Client: One lysine on this Mesoaciditogaceae ferritin sits ringed by the loops of an antibody Fv. What is happening around it?

The target is: MVNLEELLGVALKIEGSGYAFYSELASRSSGKNKKLFQSLADQEREHAKIFEKIVSESKENNGLEPLNEEAVGYLRIFAETSIFPEIEKGVPADLKEALELALDVEKDSVVFYEELLKYVPQKETVQKIVEEEKKHFKDILKMIETNGK

The starting Fv is: VH: EVQLVESGGGLVQPGRSLRLSCAASGFDFSKYDMHWVRQAPGKGLEWVSGILYNGRYAGYADSVKGRFIISRDNAKNSLHLQMNSLRVEDTALYYCAKGEDSESDSGSFYGNEYLDVWGQGTTVTVSS VL: QSVLTQPPSVSGAPGQRVTISCTGSSSNIGAGLGVHWYQQLPGTAPKLLIYDNNKRPSGVPDRFSGSKSGTSASLAITGLQAEDEADYYCQSQGSDDYSLVFGGGTRLTVL

In silico complex, binder last:
């Protein structure tokens, strides 16, 4: 039984959706906005590669301690009720709406990854991802402030 | 009062390096893209390089790509330009300038910028 | 391709109206990219004069105005004064790369 693998699968879905979302925004954009969104997409792709490696290492170690079932259940429910509906909306045509959706996803991703950090042995690696997602949140917030009047 | 003060200019021989600095004050430096613009003696303005507010991306004029490196330190409110492999044609007054996002319609994907505050410039002379 | 063309010089008498053109292409001004204008008095740094085609920053008199049509932009100065003698630059952004592009500049002489 691999409860950690299930949570890492959620992380992979979050990062894959982030890559697709920011890639689509970049394709609609020009100038500095295109480069900013392309940079965000590239970072999401790098995070997915990191989580893929964590999954591979977890399988090799065969040291799958039982997780706290309440914590795993909470995170699964949080992903199902909050994160997945957000990422399944697609990319809104209006930039402000797209940025607001991105802001919600980045915020929920930080919450998810901070809890995930408690259960992965690769704490420093995941902590770096958490800090990068917090930077994504700040970048999106600044774009909303500039575009939102 | 928003101020930009450039420094680090001087006389150097071709092929050598020089590092320019720009000290920013009077605004939240970390919220704004920053730029270097140069003006050769008796000539017009030429954009050299720009860097996003968060430092994640930088653009360069073709004439300086591969030789110049723009950077910023948001903790120290400073912008920098490392100029390597200098050429005689790099001789100019180098201005630091603050980028400002244009007003845009909702749904606009253009990153339109103007330069609302300029420093007084620092002179770079490249001659043998 | 991101070339902005200005006349090298214009002149006018005090009180008159002058215009300075900034001609781009379908890939910049014609694509809807904003045009901004700077005034550079002799021996000084440039100063923002007009942004987003036709907007004036605080402190710029309303005798300075900007417009854009098709692939060109124009700066108009009415009630010309001796202190308006300066170099004027238009600026836009590059098309696909992160870059800014300046026009060649126009020297305004007040007669």
């Amino acid at each position: 039984m691999v409860n950690l693998e299930e949570l890492l699968g959620v992380a992979l879905k979050i990062e894959g959706s982030g890559y697709a979302f920011y890639s689509e925004l970049a394709s609609r954009s020009s100038g500095k906005n295109k480069k900013l969104f392309q940079s965000l997409a590239d970072q999401e792709r790098e995070h997915a590669k990191i989580f893929e490696k964590i999954v591979s290492e977890s399988k090799e170690n065969n040291g799958l301690e039982p997780l706290n079932e309440e914590a795993v259940g909470y995170l699964r429910i949080f992903a199902e009720t909050s994160i997945f509906p957000e990422i399944e909306k697609g990319v809104p045509a209006d930039l402000k709406e797209a940025l607001e959706l991105a802001l919600d996803v980045e915020k929920d991703s930080v919450v998810f990854y901070e809890e995930l950090l408690k259960y992965v042995p690769q704490k420093e690696t995941v902590q770096k991802i958490v800090e990068e997602e917090k930077k994504h949140f700040k970048d999106i917030l600044k774009m909303i402030e500039t575009n939102g009047k | 009062e928003v101020q930009l003060v450039e420094s680090g200019g001087g006389l150097v021989q071709p092929g050598r390096s020089l590092r320019l600095s720009c000290a920013a004050s009077g605004f939240d430096f970390s919220k704004y893209d920053m730029h270097w613009v140069r003006q050769a003696p008796g000539k017009g303005l030429e954009w050299v390089s720009g860097i996003l507010y968060n430092g994640r991306y930088a653009g360069y004029a073709d004439s300086v790509k591969g030789r110049f490196i723009i950077s910023r330190d948001n903790a120290k409110n400073s912008l920098h330009l490392q100029m390597n492999s200098l050429r005689v044609e790099d001789t100019a007054l180098y201005y630091c300038a603050k980028g400002e996002d244009s007003e845009s319609d909702s749904g606009s994907f253009y990153g339109n910028e103007y330069l609302d505050v300029w420093g007084q410039g620092t002179t770079v002379t490249v001659s043998s | 391709q991101s070339v902005l063309t200005q006349p090298p010089s214009v002149s006018g008498a005090p009180g008159q109206r002058v215009t300075i053109s900034c001609t781009g292409s379908s890939s910049n001004i014609g694509a809807g990219l904003g045009v901004h204008w700077y005034q550079q008095l002799p021996g000084t740094a440039p100063k923002l004069l007009i942004y987003d085609n036709n907007k004036r920053p605080s402190g710029v008199p309303d005798r300075f105005s900007g417009s854009k049509s098709g692939t060109s932009a124009s700066l108009a100065i009415t009630g010309l004064q001796a202190e308006d003698e300066a170099d004027y630059y238009c600026q836009s952004q590059g098309s696909d790369d992160y870059s800014l592009v300046f026009g060649g500049g126009t020297r305004l002489t007040v007669l």

Consultant: That is target Lys32, which forms salt bridges with H:Asp33, H:Asp101 and H:Glu113. H: and L: mark the antibody's heavy and light chains, each numbered sequentially, and unprefixed residues are the target's. Every structure and outcome here is computed, and none has been measured.

Client: Do H:Y53E and H:R56G give better affinity than the starting design has?

Consultant: No, poorer predicted affinity, so the start remains the current lead. H:Tyr53 lies against Asp139 and Lys142 and hydrogen-bonds to Asp139, while H:Arg56 pairs with Asp139 and bonds to Gln43. The variant has no reliable pose. Adding an acid and removing a base near Asp139 may cause repulsion, but neither substitution is isolated.

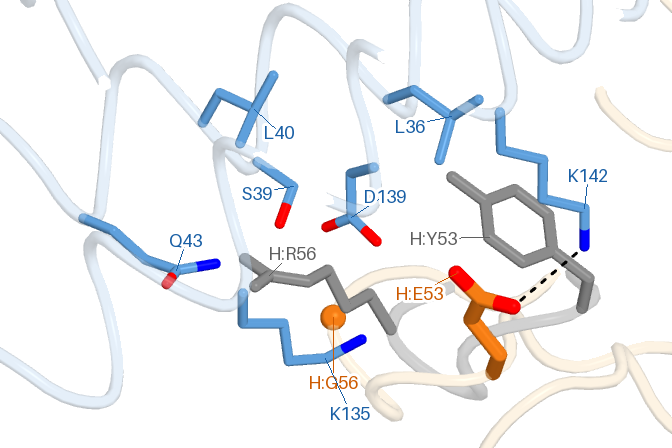
H:Y53E and H:R56G near Gln43, Asp139 and Lys142, with old side chains gray, new ones orange and target residues blue. Throughout, dashed lines are the polar contacts of just the one model drawn; the text goes by what most predictions agree on, which may be fewer bonds.

Client: What do H:D33M and H:E113F do to binding?

Consultant: They weaken predicted binding and are dropped. Both original acids pair with Lys32, and the variant cannot be placed with confidence. Hydrophobic replacements probably leave the lysine's charge less well balanced.

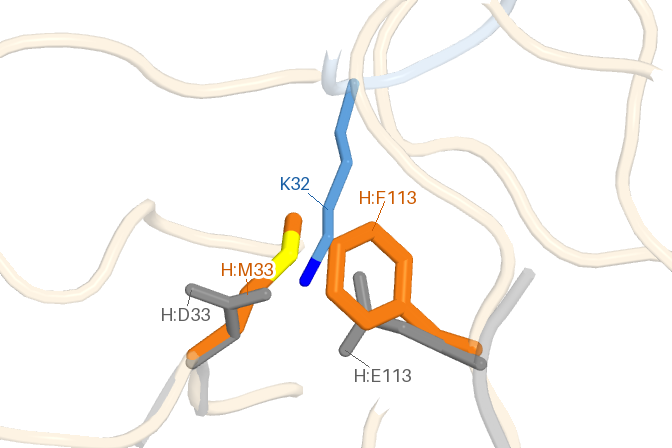
H:D33M and H:E113F beside Lys32, with the variant laid onto the earlier pose.

Client: Is H:F109Q bad news for binding?

Consultant: Yes, modelled binding suffers, so phenylalanine stays. H:Phe109 nestles against Leu25, Arg28, Ser29 and Leu95, with backbone hydrogen bonds to Ser30 and Asn33. Glutamine yields no trustworthy pose. Its polar amide is likely a poor partner for the leucines.

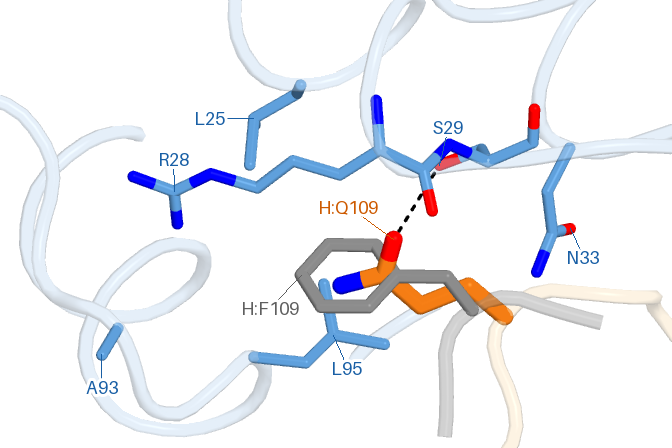
H:F109Q among Leu25, Arg28, Ser29 and Leu95.

Client: What happens to affinity when L:L33G is introduced?

Consultant: Predicted affinity rises, and this becomes the current lead. Neither residue touches the target steadily, so direct contacts don't explain it. Elsewhere, H:Leu52 gains contact with Lys35, H:Tyr53 trades Lys142 for Leu36, and H:Asn54 bonds to Ser39, while H:Arg56 loses its bonds to Gln43 and Asp139. Removing the side chain may let the loops settle differently.

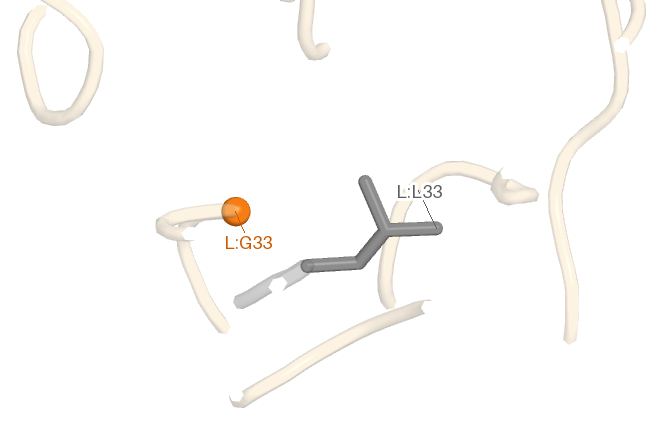
L:L33G, with no target residue close enough to draw.

Client: Does H:D101Y improve on the current lead's affinity?

Consultant: No, computed affinity is far poorer, and aspartate is kept. H:Asp101 forms a salt bridge with Lys32, whereas the tyrosine variant has no dependable pose. Lost charge and added bulk could both contribute.

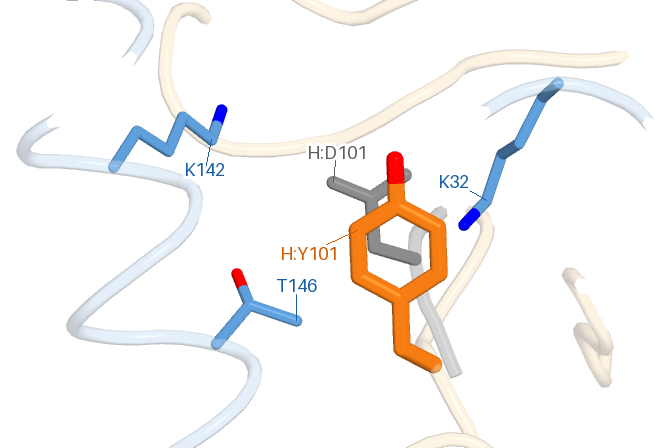
H:D101Y near Lys32, Lys142 and Thr146.

Client: What do H:R56S and H:E103I do to binding?

Consultant: Nothing notable; predicted binding holds steady, and neither is adopted. In the current lead, H:Arg56 rests on Ser39 and Gln43 and pairs with Glu46; serine only grazes Leu36 and Ser39. H:Glu103 skims Thr146, while isoleucine lies against Lys149. Among other changes, H:Asp101 gains a salt bridge to Lys142 and H:Asn54 loses its Ser39 bond, so gains and losses may cancel.

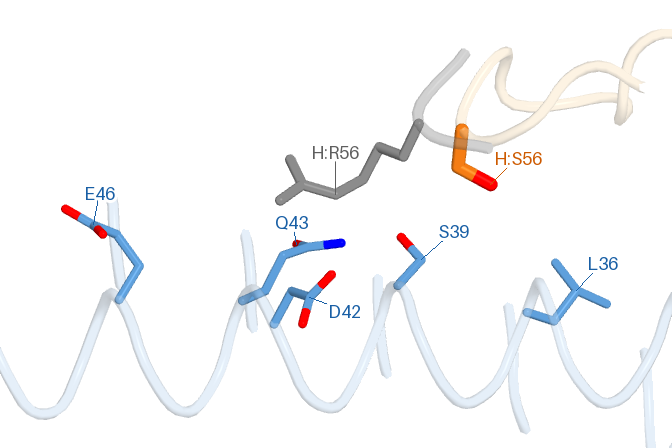
H:R56S near Ser39, Gln43 and Glu46.

Client: Is H:Y53F bad news for binding?

Consultant: No, good news: predicted binding rises, making this the current lead. Tyrosine touches Leu36 and hydrogen-bonds to Asp139. Phenylalanine gives up that bond and lies against Asp139, Lys142 and Met143. The pose shifts, with H:Ser30 bonding to Lys142 and H:Lys31 pairing with Glu145, though H:Asn54 lets go of Ser39. Ring packing seems more useful here than the hydroxyl.

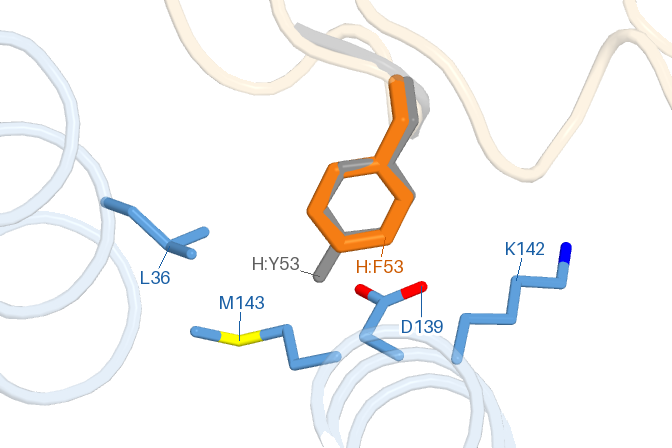
H:Y53F near Asp139, Lys142 and Met143, with the old binder laid onto the new pose.

Client: What happens to affinity with L:Q93V and L:Y98H?

Consultant: Expected affinity falls sharply, and both are discarded. L:Gln93 has no stable target contact, L:Tyr98 leans on Lys32, and the variant's placement is uncertain. The smaller histidine may cover the lysine less well, or valine may disturb the loop; this round cannot separate them.

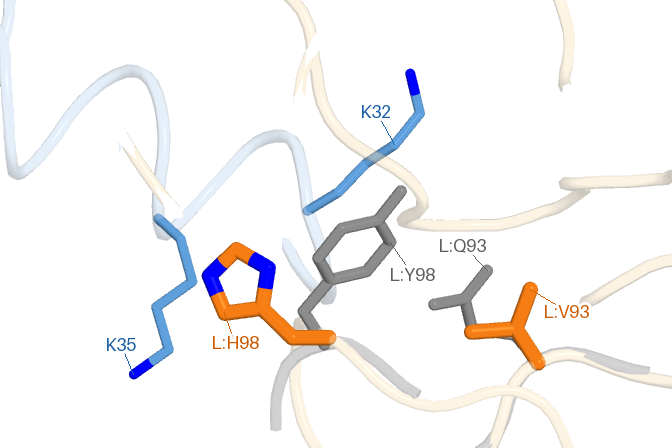
L:Q93V and L:Y98H with Lys32 and Lys35, the variant laid onto the earlier pose.

Client: Does H:E103I alone give better affinity?

Consultant: No, about equal predicted affinity, so the current lead stands. Glutamate makes no lasting contact and isoleucine only brushes Lys149, suggesting a peripheral position.

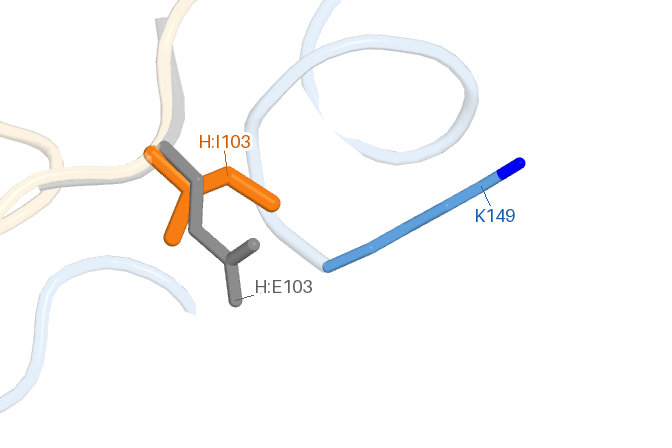
H:E103I near Lys149.

Client: What do H:D101T and H:F109L do to binding?

Consultant: Little; modelled binding holds steady, and neither is carried forward. Threonine replaces the Lys32 salt bridge with a hydrogen bond and packing. Leucine keeps only Arg28 from phenylalanine's contacts, while L:Asp97 gains a salt bridge to Lys35. A small polar residue and a hydrophobic one may preserve enough of each original role, although the new bridge could mask a cost.

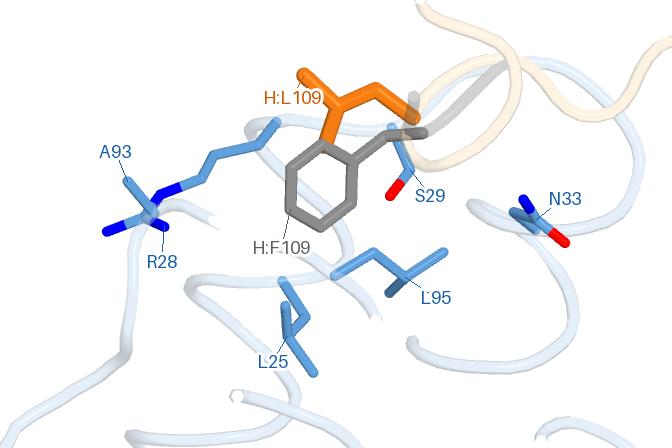
H:F109L near Leu25, Arg28 and Leu95.

Client: Are H:Y57N and H:Y110T bad news?

Consultant: No, computed binding rises, and both join the current lead. H:Tyr57 rests against Lys35, whereas asparagine hydrogen-bonds to Ser39. H:Tyr110's packing against Ser30 gives way to a backbone hydrogen bond. Lys35 gains a bond to the H:Ala58 backbone and a salt bridge with L:Asp97, and H:Arg56 moves from Ser39, Leu40 and Gln43 to Lys135. Smaller side chains may let polar partners approach, but neither substitution can take sole credit.

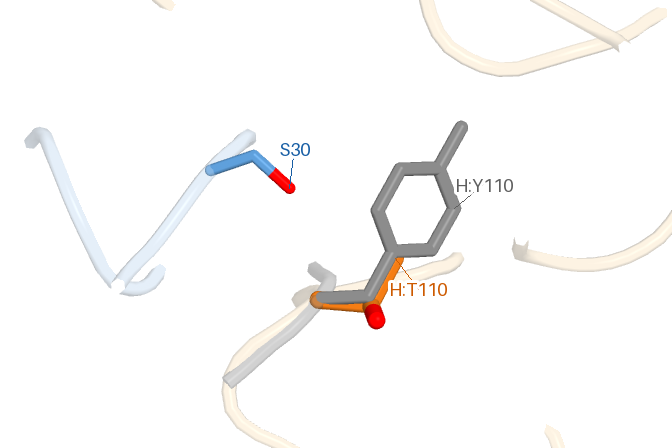
H:Y110T beside Ser30.

Client: What happens to affinity when H:S30D goes in?

Consultant: Predicted affinity holds steady, so serine stays. H:Ser30 hardly reaches Lys142, while aspartate makes a salt bridge and a backbone hydrogen bond with it. The cost of pulling water away from the charges may offset those bonds.

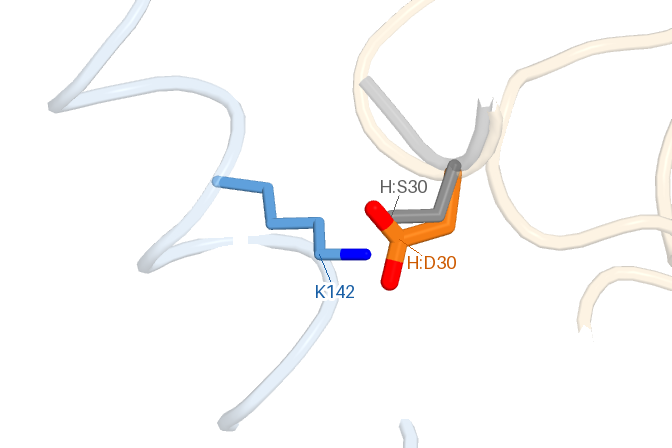
H:S30D beside Lys142.

Client: Does H:F109N give better affinity than the current lead has?

Consultant: No, far poorer predicted affinity, and it is rejected. Phenylalanine contacts Leu25, Arg28, Ser29, Ala93 and Leu95 and bonds backbone to backbone with Ser30. Asparagine merely grazes Lys34 in a shifted pose. H:Asp33 also stops packing against Lys32, and H:Glu100 loses its salt bridge to Lys149. Taken with glutamine and leucine, this suggests the position needs a hydrophobic anchor.

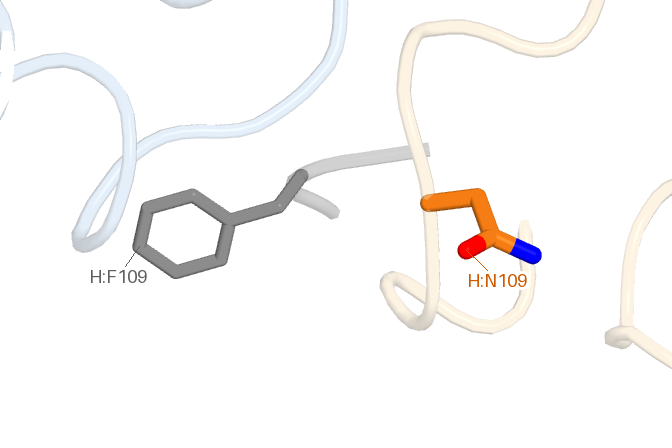
H:F109N, with the old binder laid onto the new pose and no target residue close enough to draw.

Client: What do H:N57H and L:Q93T do to binding?

Consultant: They weaken modelled binding and are left out. Histidine lies against Lys35 instead of bonding to Ser39, and threonine loses glutamine's faint contact with Ser30 and Gly31. Lys35 loses H:Ala58 and L:Tyr98 as partners, while H:Arg56 returns to Ser39 and Leu40. Histidine's ring may crowd Lys35, as tyrosine's perhaps does, but the light-chain substitution could also matter.

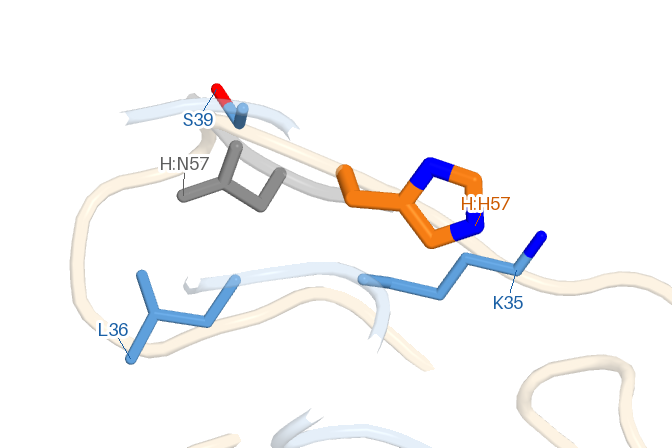
H:N57H near Lys35, Leu36 and Ser39.

Client: Which design comes out best overall?

Consultant: The one carrying L:L33G, H:Y53F, H:Y57N and H:Y110T. It is predicted to bind far better than the start, with moderate confidence in its interface.

Its sequence is: VH: EVQLVESGGGLVQPGRSLRLSCAASGFDFSKYDMHWVRQAPGKGLEWVSGILFNGRNAGYADSVKGRFIISRDNAKNSLHLQMNSLRVEDTALYYCAKGEDSESDSGSFTGNEYLDVWGQGTTVTVSS VL: QSVLTQPPSVSGAPGQRVTISCTGSSSNIGAGGGVHWYQQLPGTAPKLLIYDNNKRPSGVPDRFSGSKSGTSASLAITGLQAEDEADYYCQSQGSDDYSLVFGGGTRLTVL

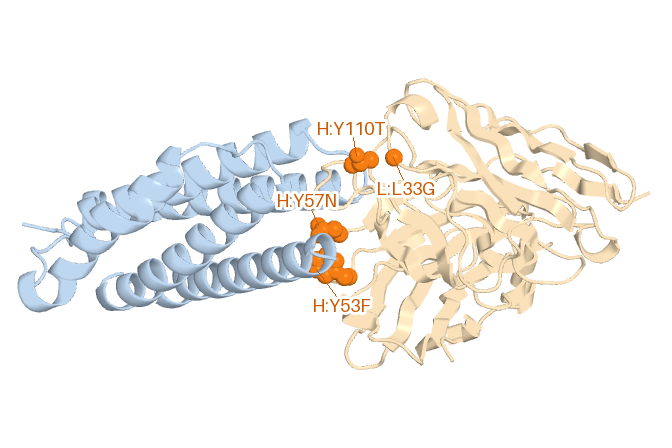
The whole final complex, with the target pale blue, the binder pale orange and side chains that differ from the start as orange spheres.

Client: So what does this target want from a binder?

Consultant: The predictions favor acids around Lys32, at H:Asp33, H:Asp101 and H:Glu113, with H:Leu52 and L:Tyr98 packed alongside. They favor hydrophobic side chains in two other places: H:Phe109 against Leu25 and Leu95, and H:Phe53 against Asp139 and Lys142, where H:Asn54 and H:Arg56 supply polar partners for Asp139. Smaller residues are favored at L:Gly33 and, as a pair, at H:Asn57 and H:Thr110, with Lys35 meeting H:Ala58 and L:Asp97.

They argue against polar amides in place of H:Phe109, large uncharged replacements for the acids around Lys32, and a more negative loop facing Asp139. An extra contact with Lys142 or Lys149 does not by itself promise better predicted binding.